# Reshaping a minibinder for an SCP2 domain protein

The starting design is a helical minibinder of 89 residues, set against an SCP2 domain-containing protein from unclassified Chloroflexota.

Starting design: MSERVKKALDQFPGWKKLSEREKKVIENRLEPIEDQFDEYISFFKAVADGDGEISSEHAEELDHIEKNDPKLFDSMEDFLKALLKALRR

Target: MENFMVDITVEKLIYVLPKVFIPENAKNTRANIQIIATGTEGGEWGIRIIDHTCSVEEGQIENPDFSLIATTDDILKIFLGELDPLRAYMKGKIQFKGRIKHALEITELFSTNKSQIEAMISIED

Here is the predicted structure of the unmutated complex.
């Protein structure tokens, strides 16, 4: 995949998710989400949504409500709004585990505005 | 919509708890894909149950449908989205 103007890694993206979280869309939402990125610069991260807040952590979390398993490139595309997770899942490109309805909630809970995400990553550097 | 399809929907988790309006929304999304429903019913039911596995055969078939009949693929996706949203209860 071609590089973007800003070098975005899955790790950088995951750690800015709390900055692009949309708390208005998380009313009464409690979700423990596991991200499993395979391939180059892959890894495992947890996203916790509790009481209109969002936090992230490295590694495996216990008893996730939902897990998204994909290559690093596909995870980047999902959170940048360039790949629809449900369509990718239907074609076997990515894997879900647990309550698949949470795939719809992930796309509603975080801004996919690429310029905003890139700006937040540049600030965190 | 055939009686076979209606009976199969009764087996989906949470289907019987839906209002008639909610059922109608899903049934309307099903009409454009009714010919494919029987072939993919195990997949749709597995998704409704929260099972995240799609068979390699179904995934290959859906990839082919997207490339050769994108309107059908879009209709199948629309049905799946409607199902997931309604059965979140």
């Amino acid at each position: 995949m071609e590089n973007f103007m800003v070098d975005i890694t899955v790790e950088k993206l995951i750690y800015v998710l709390p900055k692009v979280f949309i708390p208005e869309n998380a009313k009464n939402t409690r979700a423990n989400i596991q991200i499993i990125a395979t391939g180059t610069e892959g890894g495992e991260w947890g996203i916790r949504i509790i009481d209109h807040t969002c936090s992230v952590e490295e590694g495996q979390i216990e008893n996730p409500d939902f897990s998204l398993i994909a290559t690093t490139d596909d995870i980047l595309k999902i959170f940048l709004g360039e790949l629809d997770p449900l369509r990718a899942y239907m074609k076997g490109k990515i894997q879900f585990k647990g309550r698949i309805k949470h795939a719809l909630e992930i796309t509603e809970l975080f801004s996919t505005n690429k310029s905003q995400i890139e700006a937040m990553i540049s600030i965190e550097d | 919509m055939s009686e076979r399809v209606k009976k199969a929907l009764d087996q989906f988790p949470g289907w019987k708890k839906l209002s008639e309006r909610e059922k109608k929304v899903i049934e309307n999304r099903l009409e454009p894909i009714e010919d494919q429903f029987d072939e993919y019913i195990s997949f749709f039911k597995a998704v409704a149950d929260g099972d995240g596995e799609i068979s390699s055969e179904h995934a290959e078939e859906l990839d082919h449908i997207e490339k050769n009949d994108p309107k059908l693929f879009d209709s199948m996706e629309d049905f799946l989205k409607a199902l997931l949203k309604a059965l979140r209860r």

Binder helices 4 and 5 cover the target's hydrophobic L86 and M90, while binder E66, D74 and E77 form salt bridges with target R87. Helix 3 and the following loop meet target Y89, and the binder's tail lies by target K101. Nothing here is measured in a lab: every structure and outcome is computed by a model.

Each step makes replacements in the incumbent, the best design so far.

## Step 1

What do E66Q in helix 4 and L84Q in helix 5 do together?

Result: The design is far less likely to bind, by the model. Binder E66 pairs with target R87 and K91, and L84 rests against target L86 and L104. Glutamine removes a charge at one site and a hydrophobic side chain at the other. The variant cannot be placed reliably, and either loss could be responsible.

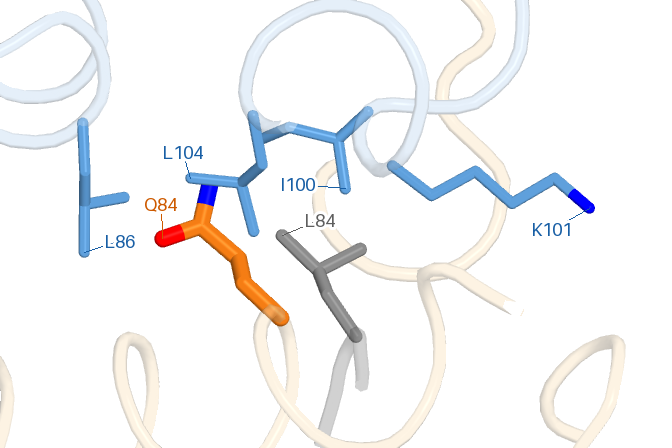
L84Q is shown with the old side chain gray, the new one orange, and target L86, I100, K101 and L104 blue. Dashes in these pictures mark polar contacts in a single prediction; some don't hold up in repeat predictions, and the text doesn't count them.

## Step 2

What follows from E53A, in the loop after helix 3, with E66H?

Result: The model finds binding far less likely. Binder position 53 only grazes the target either way. H66 still touches target K91 but forms neither salt bridge, so the lost charge is a plausible cause, though it is not isolated.

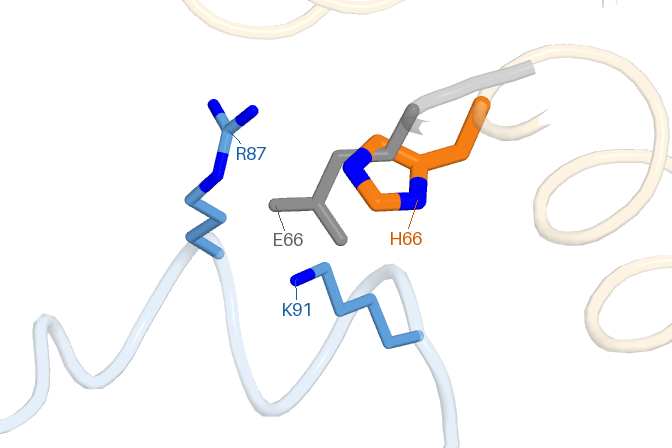
E66H is shown with target R87 and K91.

## Step 3

How does G50E in the same loop fare?

Result: Binding becomes much less likely, by the model. Glutamate, like glycine, only brushes target G98 and R99, but binder F43, V47 and D63 lose their respective contacts with target Y89, I100 and K91. Glycine's backbone freedom may help the binder seat itself.

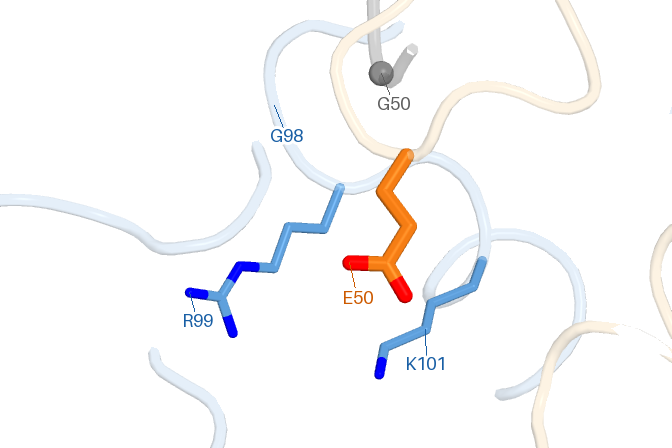
G50E appears beside target G98, R99 and K101.

## Step 4

What happens with H64Y in helix 4 and E77Y in helix 5?

Result: This design is more likely to bind, by the model, and becomes the incumbent. Binder position 64 has no lasting target contact either way. E77 pairs with target R87 but sits near the like-charged target D84. Y77 instead hydrogen-bonds to D84 and lies against target L86, R87 and M90. Less repulsion and broader packing probably help, although H64Y may contribute.

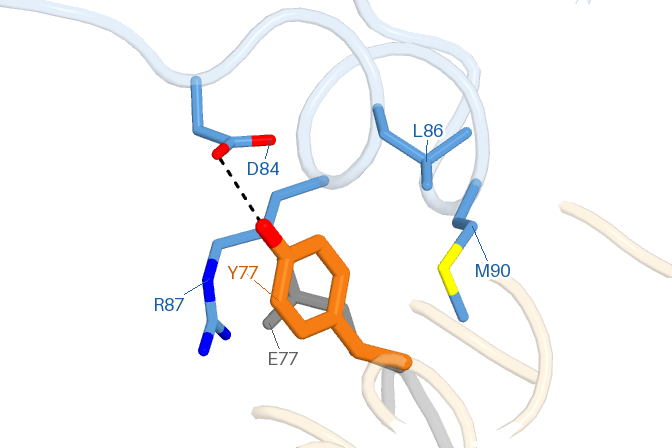
E77Y is shown among target D84, L86, R87 and M90.

## Step 5

What does V47F in helix 3 do?

Result: By the model, it makes binding less likely. Valine touches target I100, whereas phenylalanine reaches target L86 and Y89, and binder L80 loses its contact with L86. The ring may compete with helix 5 for space.

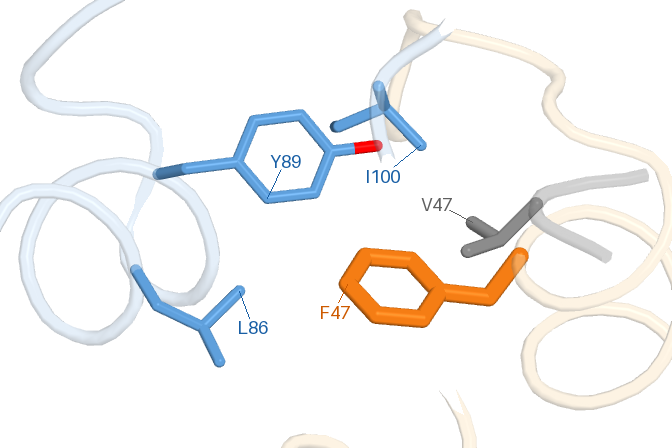
V47F appears with target L86, Y89 and I100.

## Step 6

What if V47F comes with K85G in helix 5?

Result: The model rates this pair less likely to bind than the incumbent. F47 now touches target I100 too, but binder L80 and L84 both lose target L86, again suggesting crowding. Binder position 85 only skims the target, though glycine could loosen its helix.

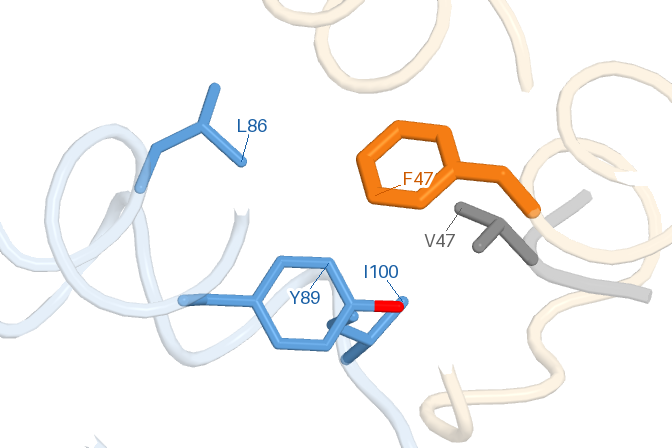
V47F is drawn beside target L86, Y89 and I100.

## Step 7

How does L62F in helix 4 fare?

Result: Binding is more likely, by the model, and F62 joins the incumbent. Both side chains contact target M90, but an aromatic ring may fit methionine's sulfur-bearing chain better. A salt bridge also appears between binder K85 and target E108.

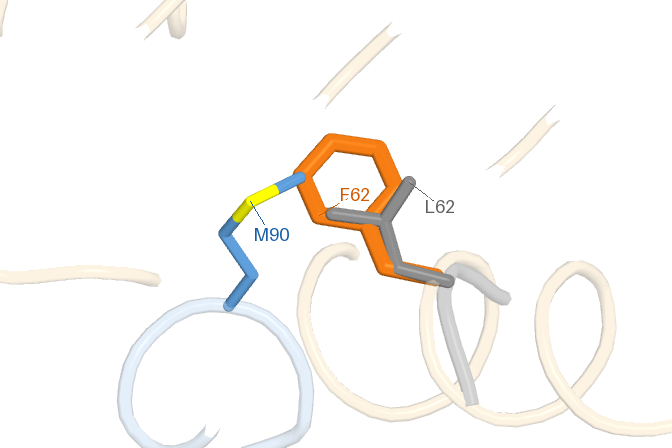
L62F is shown with target M90.

## Step 8

What does R89K at the binder's C-terminus change?

Result: The model finds binding about as likely, so the incumbent stays. Neither residue holds a steady target contact here, and both are positive.

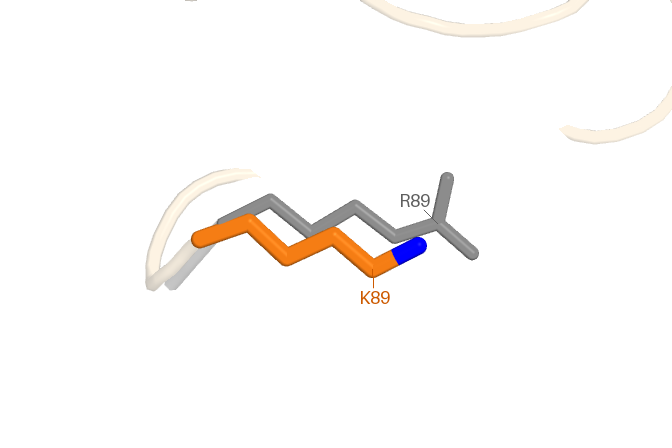
R89K is shown with no target residue near enough to draw.

## Step 9

What is the effect of E66D?

Result: The modelled likelihood of binding hardly moves, and E66 stays. Aspartate is shorter but keeps the contact and salt bridge with target K91. Alongside steps 1 and 2, this suggests that charge matters more than length here.

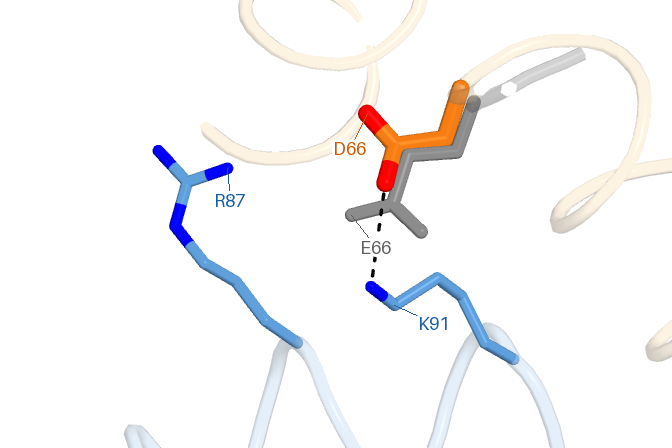
E66D appears with target R87 and K91.

## Step 10

What follows from F73R in helix 5?

Result: The variant is far less likely to bind, by the model. F73 nestles against target R87, M90 and K91. Arginine gives up that packing and puts a positive charge beside R87, probably repelling it. Binder F43 and V47 also shift toward target M90.

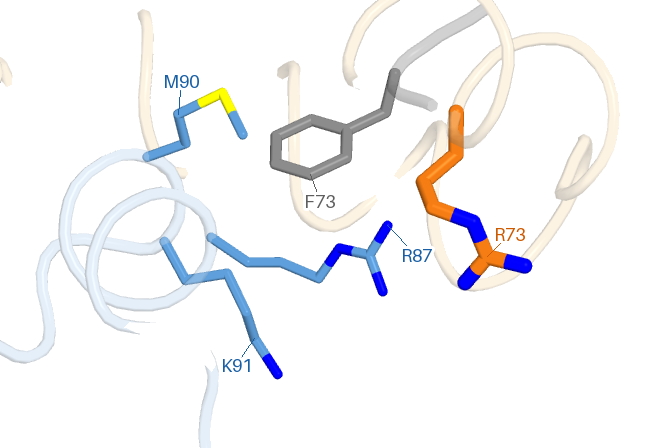
F73R is drawn with target R87, M90 and K91.

## Step 11

What does A59K in helix 4 do?

Result: The model judges binding much less likely. Alanine lightly touches target M90, K91 and G92. Lysine presses against G92, and binder L84 loses target I100. A long, positive chain may fit poorly near K91, though the contacts do not clearly explain so large a drop.

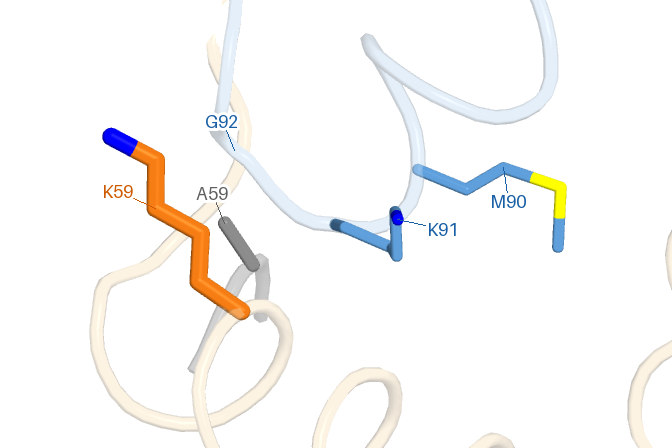
A59K is shown beside target M90, K91 and G92.

## Step 12

How do F62L and Y77N fare together?

Result: They leave the design far less likely to bind, by the model. L62 still meets target M90 but reverses step 7. N77 keeps target R87 and M90 while losing target L86 and the hydrogen bond to D84. Both replacements probably cost something, with asparagine apparently too short to stand in for tyrosine.

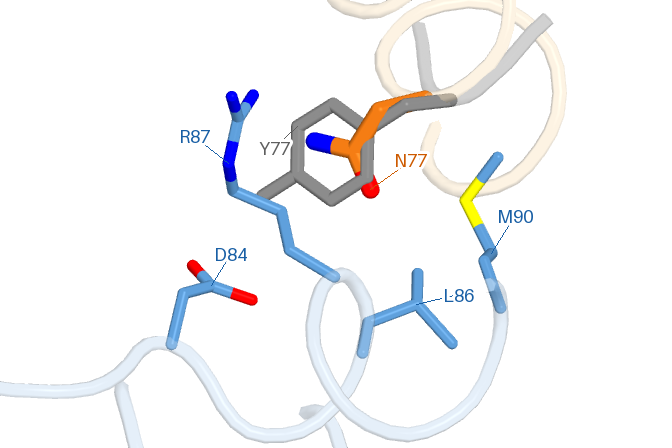
Y77N appears among target D84, L86, R87 and M90.

## Step 13

What happens with D74E and L84F, both in helix 5?

Result: By the model, binding is far less likely. E74 preserves the salt bridge to target R87. F84 keeps target L86 and I100 and trades K101 for L104, while binder V47 loses target I100 and binder K85 loses target E108. The bulkier ring is a plausible cause, but neither replacement is tested alone.

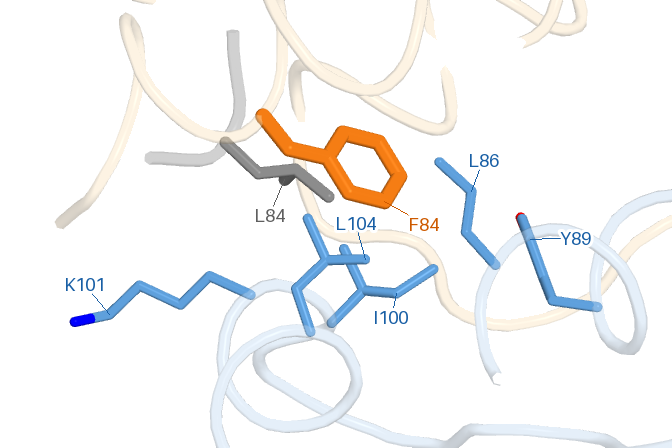
L84F is shown with target L86, Y89, I100, K101 and L104.

## Step 14

What is the effect of F43I in helix 3?

Result: The modelled chance of binding falls sharply. F43 leans on target Y89, whereas isoleucine makes no stable target contact. Binder V47 and L80 also lose packing, and binder G52 loses its backbone hydrogen bond with target G98. The ring may support this whole region.

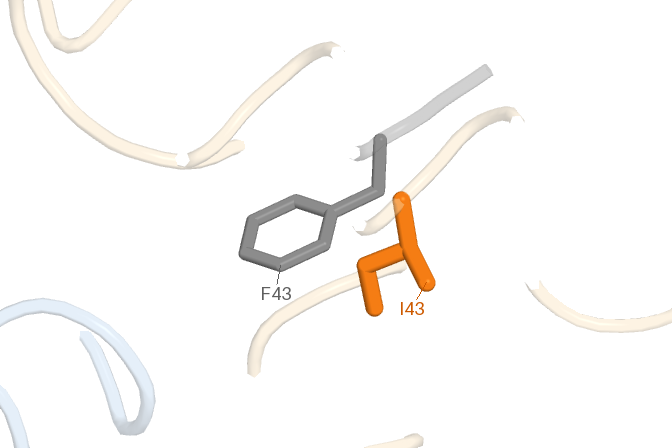
F43I is shown with the old binder laid onto the new pose and no target residue near enough to draw.

## Step 15

What does R88S in the binder's tail change?

Result: The design is about equally likely to bind, by the model, so R88 stays. Serine keeps contact with target K101 but drops the salt bridge to target E108, suggesting that this pairing adds little.

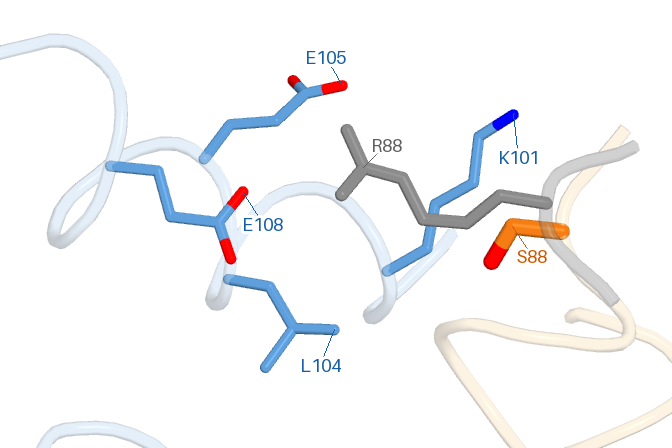
R88S appears with target K101, L104, E105 and E108.

## Step 16

How does L80W in helix 5 fare?

Result: The model finds this variant more likely to bind, and it becomes the incumbent. Tryptophan retains leucine's contacts with target L86 and M90 and adds Y89. Binder F43 moves from Y89 to M90, and binder G50 and E53 gain backbone hydrogen bonds with target I100 and Y89, respectively. The broad ring seems to fill the hydrophobic patch better, although binder V47 loses target I100.

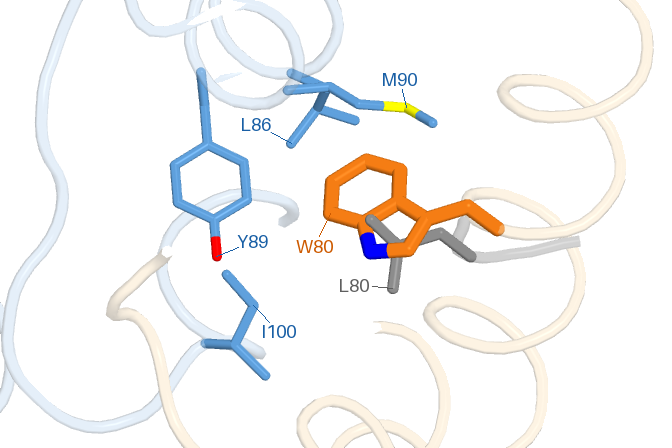
L80W is drawn with target L86, Y89, M90 and I100.

## What this target wants

The best design carries L62F, H64Y, E77Y and L80W and is far more likely to bind than the start, by the model.

Final design: MSERVKKALDQFPGWKKLSEREKKVIENRLEPIEDQFDEYISFFKAVADGDGEISSEHAEEFDYIEKNDPKLFDSMYDFWKALLKALRR

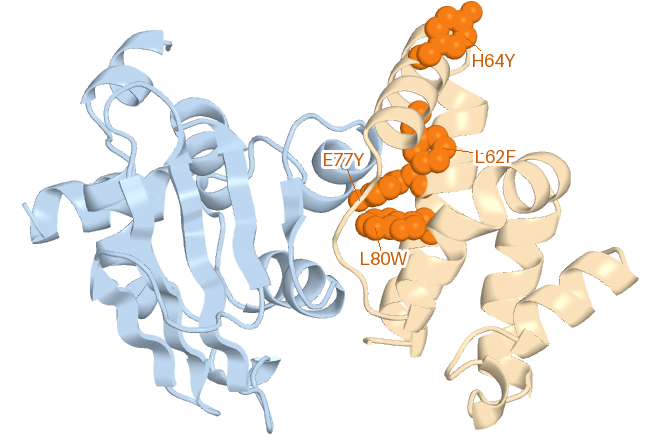
The final complex shows the target pale blue, the binder pale orange, and side chains that differ from the start as orange spheres.

The predictions favor aromatic binder residues around target L86, Y89 and M90: phenylalanine at 43, 62 and 73, tryptophan at 80, and probably tyrosine at 77, which also hydrogen-bonds to target D84. The best design keeps acids at 66 and 74 facing target R87 and K91, and leucine at 84 against target I100 and L104.

They also favor keeping binder V47, G50 and A59 small, while tolerating the replacements tried at 88 and 89. They disfavor a ring at 47, glutamate at 50, isoleucine at 43, and positive charge at 59 or 73, beside the target's basic residues.